User: The target is a DUF3788 domain-containing protein from Eubacteriales, possibly just one domain of it.

Target sequence: MYERMLIKEVQPSMEDIFSTIGKEGEKHWKILDEFFRSSYDIEAEIRFPFGNSYGWGVRYRHRSKTLCYMFPENGAFTVFFQIGKQEVARVLEKLADFLPRTVEIWEKRYPCGEGGWLYYRVLKPEEINDIKELIKFKKKPVR

Starting minibinder, 63 residues: QLSVNELFDEMLQLMLKKIKKKAKKDPKLKKLFDKFMKAQKAGEPDASDLKQDLMDYFFNKVE

Folding the sequences together gives this model.
Amino acid sequence: MYERMLIKEVQPSMEDIFSTIGKEGEKHWKILDEFFRSSYDIEAEIRFPFGNSYGWGVRYRHRSKTLCYMFPENGAFTVFFQIGKQEVARVLEKLADFLPRTVEIWEKRYPCGEGGWLYYRVLKPEEINDIKELIKFKKKPVR
Amino acid sequence: QLSVNELFDEMLQLMLKKIKKKAKKDPKLKKLFDKFMKAQKAGEPDASDLKQDLMDYFFNKVE
């Protein structure tokens, strides 16, 4: 069902986002939010960045560097992020340690050179650990 | 009704529109944008690597 929040004229609050993604989604989101805030100098901002196909999302940014967008959906949320040139070797080195679903998402990435864009809908708590590892490849935690 | 790849193609086009607008005030972004667009139009095999360079800069410095 995973419908996005598509009404540009009505910016959601975080309460609206948590209500939309549901109780399990909220639990998963908060684990990632806490990880970002404890690991980086985070600015998190609710934005409508990429038009009506994507809707409202939250940009998690460390200083000038965008780590990911998290897009709330009815019943879940999706983490969008790029694996860039500097990160590819790290992903390949640890590929055997990731969940099969993470490997599938990597293999089906939208290509940008040898890296690309990953679109990871969070459905299970164990998937969050892999997302954290992938983000750490993009930027080493500062604390 | 869009597939995942069609959604990514749409996202790329929207990002390229954002990049073109922002490139007016960012010479490095403009250089990367023009280089990628030229290679993509010409069907050059290195267009994907140039897209990576453009998007690395965009997500690290601009977006």
């Amino acid at each position: 069902m995973y419908e996005r929040m598509l009404i540009k004229e009505v910016q959601p609050s975080m309460e609206d986002i948590f209500s939309t993604i549901g109780k399990e989604g909220e639990k998963h989101w908060k684990i990632l939010d806490e990880f970002f805030r404890s690991s980086y100098d985070i600015e998190a901002e609710i934005r409508f960045p990429f038009g009506n196909s994507y809707g409202w999302g939250v940009r998690y940014r460390h200083r000038s560097k965008t780590l990911c967008y998290m897009f709330p959906e009815n019943g879940a949320f999706t983490v969008f992020f790029q694996i860039g040139k500097q990160e590819v070797a790290r992903v390949l080195e640890k590929l055997a340690d990731f969940l099969p679903r993470t490997v599938e998402i990597w293999e089906k990435r939208y290509p940008c050179g040898e890296g690309g864009w990953l679109y990871y809908r969070v459905l299970k708590p164990e998937e969050i650990n892999d997302i954290k590892e992938l983000i750490k490849f993009k930027k080493k935690p500062v604390r | 009704q869009l597939s995942v790849n069609e959604l990514f193609d749409e996202m790329l086009q929207l990002m390229l529109k954002k990049i073109k607008k922002k490139a007016k005030k960012d010479p490095k972004l403009k250089k990367l944008f023009d280089k990628f667009m030229k290679a993509q139009k010409a069907g050059e095999p290195d267009a994907s690597d140039l897209k990576q360079d453009l998007m690395d800069y965009f997500f690290n410095k601009v977006e």

How does the starting design sit?

Model: Every structure and binding verdict here comes from computation, not experiment. The binder's first helix lays Phe8, Met11, Leu12 and Met15 on an aromatic patch formed by the target's Phe50, Tyr54, Phe80, Tyr110, Trp117 and Tyr119. Its third helix runs past the target's Cys112, Lys85 and Gln82, and its terminal Glu63 reaches target Arg59 and Tyr69. This design is the initial incumbent, the one to beat.

User: What about L7Q+E10N? Binder Leu7 hydrogen-bonds through its backbone to target Tyr54, and Glu10 bonds to target Ser53.

Model: Predicted affinity is about the same, so the incumbent stays. Both bonds survive, and Gln7 also lies against the target's Tyr54 and Tyr119. Amide side chains appear acceptable here, at least as a pair.

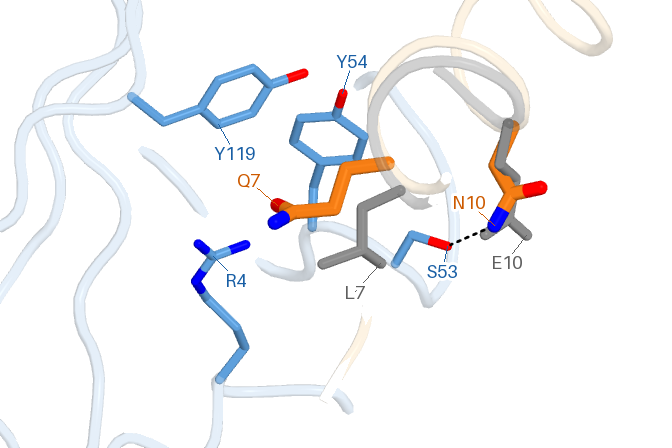
L7Q+E10N beside target Arg4, Ser53, Tyr54 and Tyr119, with old side chains gray, new ones orange and target residues blue. Here and below, any dashes link polar atoms that lie close in one sampled model; only those that persist from model to model count as bonds in the text.

User: And Q52I? Binder Gln52 rests on the target's Lys85, Cys112 and Gly113, bonding to the Cys112 backbone.

Model: Predicted affinity falls sharply, and the design has no reliable pose. There are no new contacts to interpret, but isoleucine branches close to the backbone and may crowd this spot.

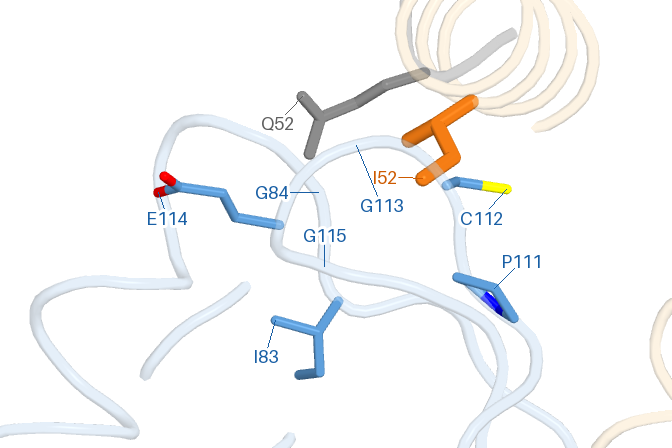
Q52I laid onto the earlier design's pose, near target Ile83, Gly84 and Pro111 through Gly115.

User: Binder Leu12 sits against target Tyr110 and Trp117. What does L12F do?

Model: Predicted binding is much weaker. Phe12 retains only the Trp117 contact, and the third helix loses hydrogen bonds to the target's Pro111, Lys85 and Thr66. The binder may shift as a whole, though the contacts do not show why.

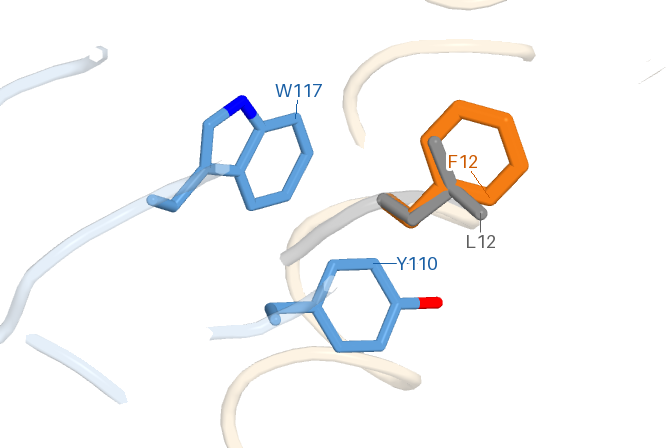
L12F with target Tyr110 and Trp117.

User: How does V62W fare? Binder Val62 only grazes target Arg61.

Model: It is inferior by the score. Tryptophan makes no better contact with Arg61, while binder Phe59 and Asn60 lose backbone bonds to target Thr66 and Ser64. The bulk seems to disturb the helix end without adding useful packing.

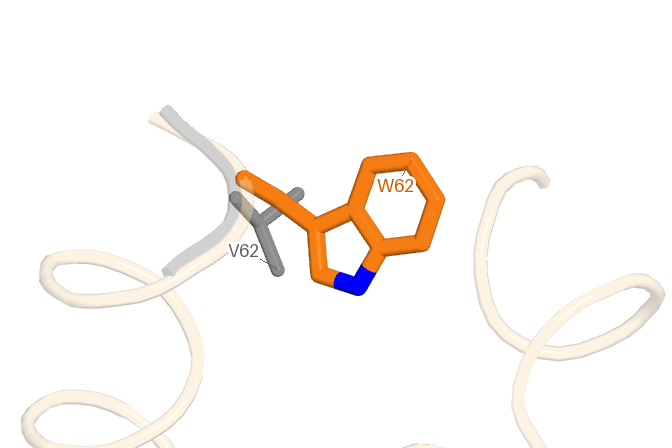
V62W, with no target residue near enough to draw.

User: Binder Met11 nestles among target Phe50, Tyr54, Phe80 and Trp117. What happens with M11L?

Model: Predicted affinity holds steady, and the incumbent keeps methionine. Leucine touches the same rings, suggesting that this pocket accepts either hydrophobic chain of roughly this size.

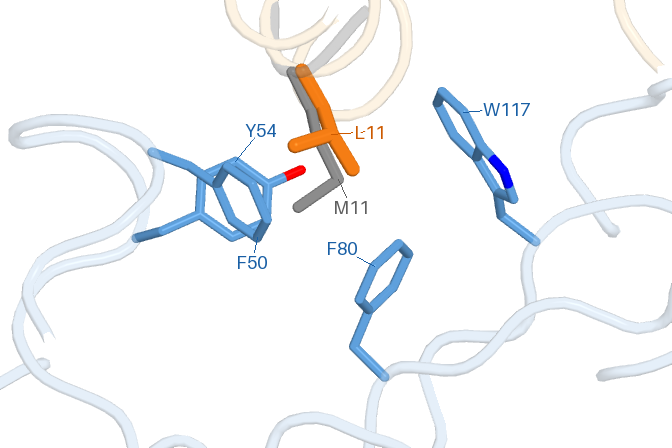
M11L among target Phe50, Tyr54, Phe80 and Trp117.

User: What of E63P? Binder Glu63 bonds through its backbone to target Arg59, and both packs against and hydrogen-bonds to target Tyr69.

Model: Predicted affinity is far lower. Pro63 gives up those contacts and merely brushes target Arg61. Proline has neither an acidic side chain nor a backbone NH, so it probably cannot anchor the terminus in this polar, arginine-rich region.

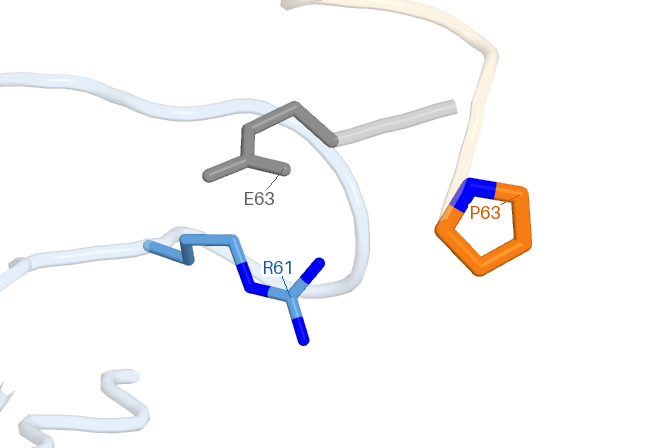
E63P near target Arg61, with the old binder laid onto the new pose.

User: Consider E10Y+F59Y. Binder Glu10 bonds to target Ser53. Binder Phe59 lies on the target's Thr66, Phe80 and Gln82, with a backbone bond to Thr66.

Model: This design is greatly inferior by the score, and its placement is uncertain. A hydroxyl at 59 might be awkward to bury, or a ring at 10 too bulky, but the two effects cannot be separated.

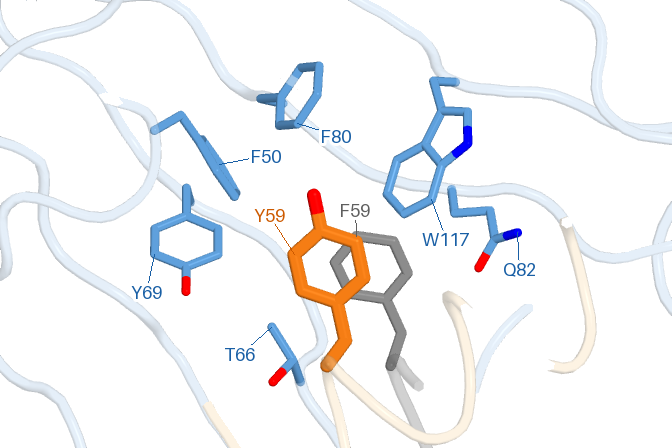
F59Y with target Phe50, Thr66, Tyr69, Phe80, Gln82 and Trp117.

User: And N60Y? Binder Asn60 hydrogen-bonds to target Lys65 and, through its backbone, to Ser64.

Model: Predicted affinity drops steeply. Tyr60 lies against the target's Lys65 and Glu87 and bonds to Glu87 and Lys138, but binder Leu12 comes off target Tyr110 and Trp117. Accommodating the ring may displace the binder, so new local bonds need not mean a better interface.

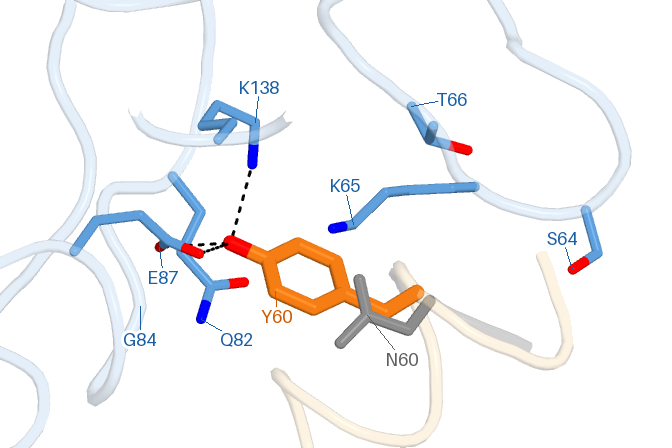
N60Y with target Ser64, Lys65, Thr66, Gln82, Gly84, Glu87 and Lys138.

User: Binder Met55 leans on target Cys112 and Trp117. How does M55S compare?

Model: Predicted affinity rises, making this the incumbent. Ser55 still touches Trp117 and now hydrogen-bonds to it. Tryptophan has a polar ring NH as well as a greasy face, and a short hydroxyl side chain plausibly uses it while letting the helix settle closer.

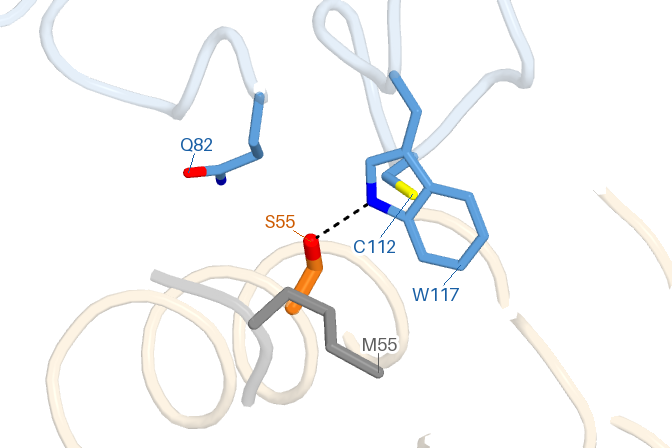
M55S with target Gln82, Cys112 and Trp117.

User: What about F8Y? In this incumbent, binder Phe8 contacts the target's Phe80, Arg109, Tyr110, Trp117 and Tyr119.

Model: The two designs are comparable by the score, so Phe8 stays. Tyrosine keeps the aromatic contacts and adds bonds to the backbone of target Trp117 and Tyr119. These may only repay the cost of removing its hydroxyl from water.

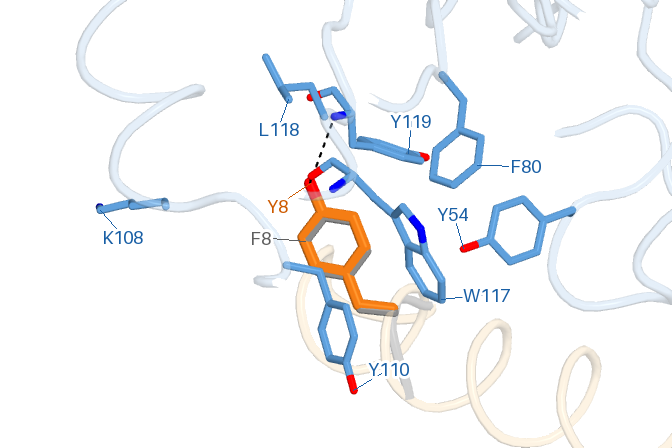
F8Y with target Tyr54, Phe80, Lys108, Tyr110, Trp117, Leu118 and Tyr119.

User: How about D56T+E63W? Binder Asp56 bonds to target Gln82. Glu63 now forms a salt bridge with target Arg47, touches Phe50, and bonds to the target's Arg61, Thr66 and Tyr69.

Model: Predicted binding is far weaker. Thr56 preserves the Gln82 bond, while Trp63 settles on target Pro49 and Phe50 without the salt bridge or the Tyr69 bond. Losing the terminal glutamate is a likely cause, consistent with E63P, but D56T may contribute.

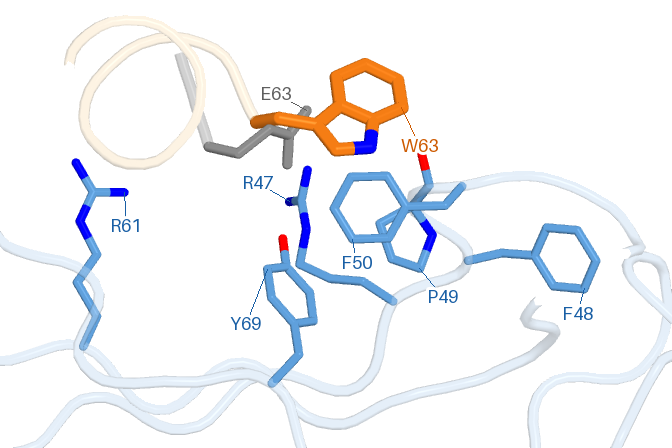
E63W with target Arg47, Phe48, Pro49, Phe50, Arg61 and Tyr69.

User: What does Q52G do? Binder Gln52 still lies on target Lys85, Cys112 and Gly113 and bonds to the Cys112 backbone.

Model: It is superior by the score and becomes the incumbent, carrying M55S along. Gly52 only skims the target's Gln82 and Cys112, but binder Phe59 gains contact with target Phe50, and Asn60 a backbone bond to target Arg61. Together with Q52I, this suggests that clearance matters more here than side-chain contacts.

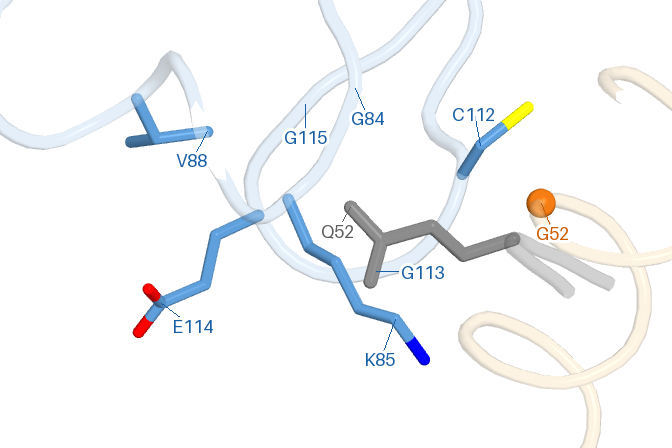
Q52G with target Gly84, Lys85, Val88 and Cys112 through Gly115.

User: Binder Leu12 now touches just target Tyr110. And with L12Y?

Model: Predicted affinity shows no real change, so leucine stays. Tyr12 reaches both Tyr110 and Trp117, while binder Asp9 loses its bond to Tyr110. Ring size alone therefore seems not to explain L12F, although that substitution sits in a design with Gln52 and Met55.

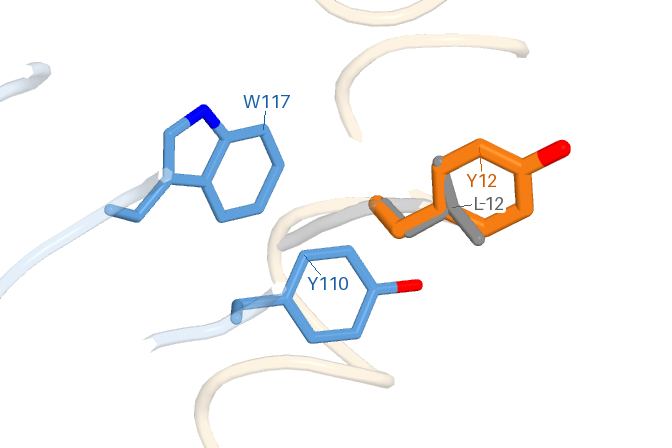
L12Y with target Tyr110 and Trp117.

User: What about F8Q? Binder Phe8 presses on target Phe80, Tyr110, Trp117 and Tyr119.

Model: Predicted affinity falls a long way. Gln8 keeps Tyr110 and Tyr119 but loses Phe80 and Trp117, and binder Val4 and Leu7 leave Tyr119. A polar amide probably fits poorly among these rings, taking up room without finding a hydrogen-bond partner.

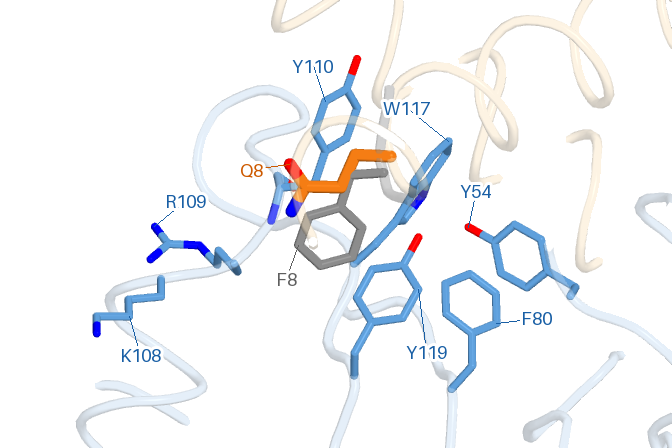
F8Q with target Tyr54, Phe80, Lys108, Arg109, Tyr110, Trp117 and Tyr119.

User: And L12M, where the binder's leucine touches target Tyr110?

Model: Predicted binding is about as strong, and the incumbent stands. Like tyrosine, methionine adds contact with target Trp117 while binder Asp9 loses its Tyr110 bond, a trade that may cancel out.

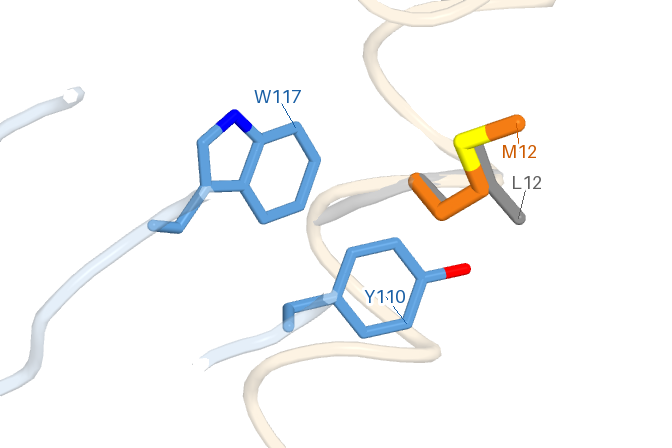
L12M with target Tyr110 and Trp117.

User: How does F8G+K61H fare? Binder Phe8 rests on target Phe80, Tyr110, Trp117 and Tyr119, while binder Lys61 scarcely reaches target Arg61.

Model: Predicted affinity is higher, and both substitutions enter the incumbent. Gly8 makes only glancing contacts, and His61 has no consistent partner. However, binder Val4 now packs against target Arg109 and Tyr110, and Asp9 against Tyr110. Glycine may let the helix approach more closely without burying an amide as glutamine would. Removing a positive charge near target Arg61 could also help, so neither substitution can be credited alone.

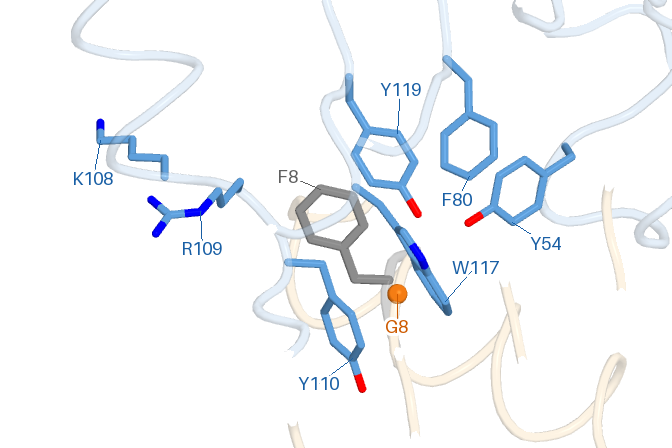
F8G with target Tyr54, Phe80, Lys108, Arg109, Tyr110, Trp117 and Tyr119.

User: What does M11L do in this background? Binder Met11 still sits among target Phe50, Tyr54, Phe80 and Trp117.

Model: Predicted affinity is essentially unchanged, so methionine stays. Leucine again meets the same rings, supporting the idea that either side chain fills the pocket.

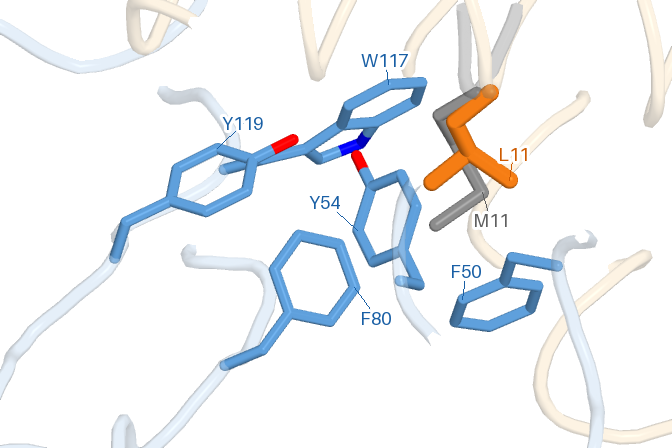
M11L with target Phe50, Tyr54, Phe80, Trp117 and Tyr119.

User: Which design is best overall?

Model: The one carrying F8G+Q52G+M55S+K61H. Its predicted binding is much stronger than the starting design's, and its interface is modelled with confidence.

Final sequence: QLSVNELGDEMLQLMLKKIKKKAKKDPKLKKLFDKFMKAQKAGEPDASDLKGDLSDYFFNHVE

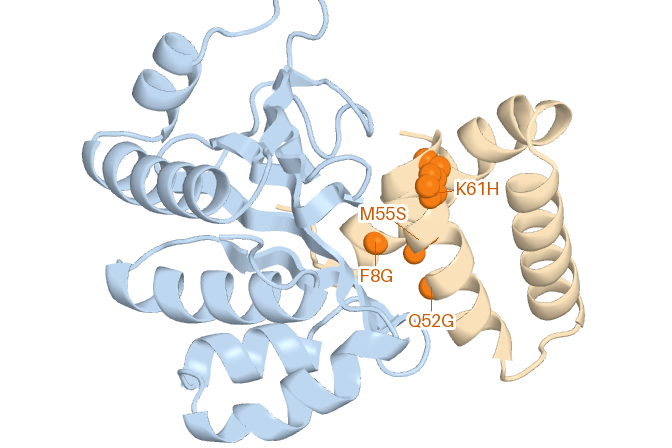
The final complex, with the target pale blue, the binder pale orange and side chains that differ from the start as orange spheres.

User: So what does this target want from a binder?

Model: The predictions favor hydrophobic packing on the aromatic patch, with small residues where the helices pass close. Binder position 11 takes methionine or leucine. Binder Phe59 covers target Phe50, Phe80 and Trp117, with Val4, Leu7, Leu14, Met15 and Phe58 extending the binder's packing, though their individual contributions are not isolated.

On the third helix, the predictions favor glycine at 52 and serine at 55, which in the final model bonds to target Gln82 and Trp117. Binder position 8 accepts phenylalanine or tyrosine, and glycine does well alongside His61. Position 12 tolerates leucine, methionine or tyrosine once Gly52 and Ser55 are present.

Acidic residues appear to secure the edges. Binder Asp49 and Asp53 pair with target Lys85, while binder Glu63 pairs with target Arg47 and Arg59 and bonds to Tyr69.

The predictions argue against glutamine at 8, isoleucine at 52, tyrosine at 60, tryptophan at 62 and proline at 63. They also disfavor phenylalanine at 12 in the starting background, and the pairs E10Y+F59Y and D56T+E63W. Leaving room for the helices generally looks more useful here than adding large side chains.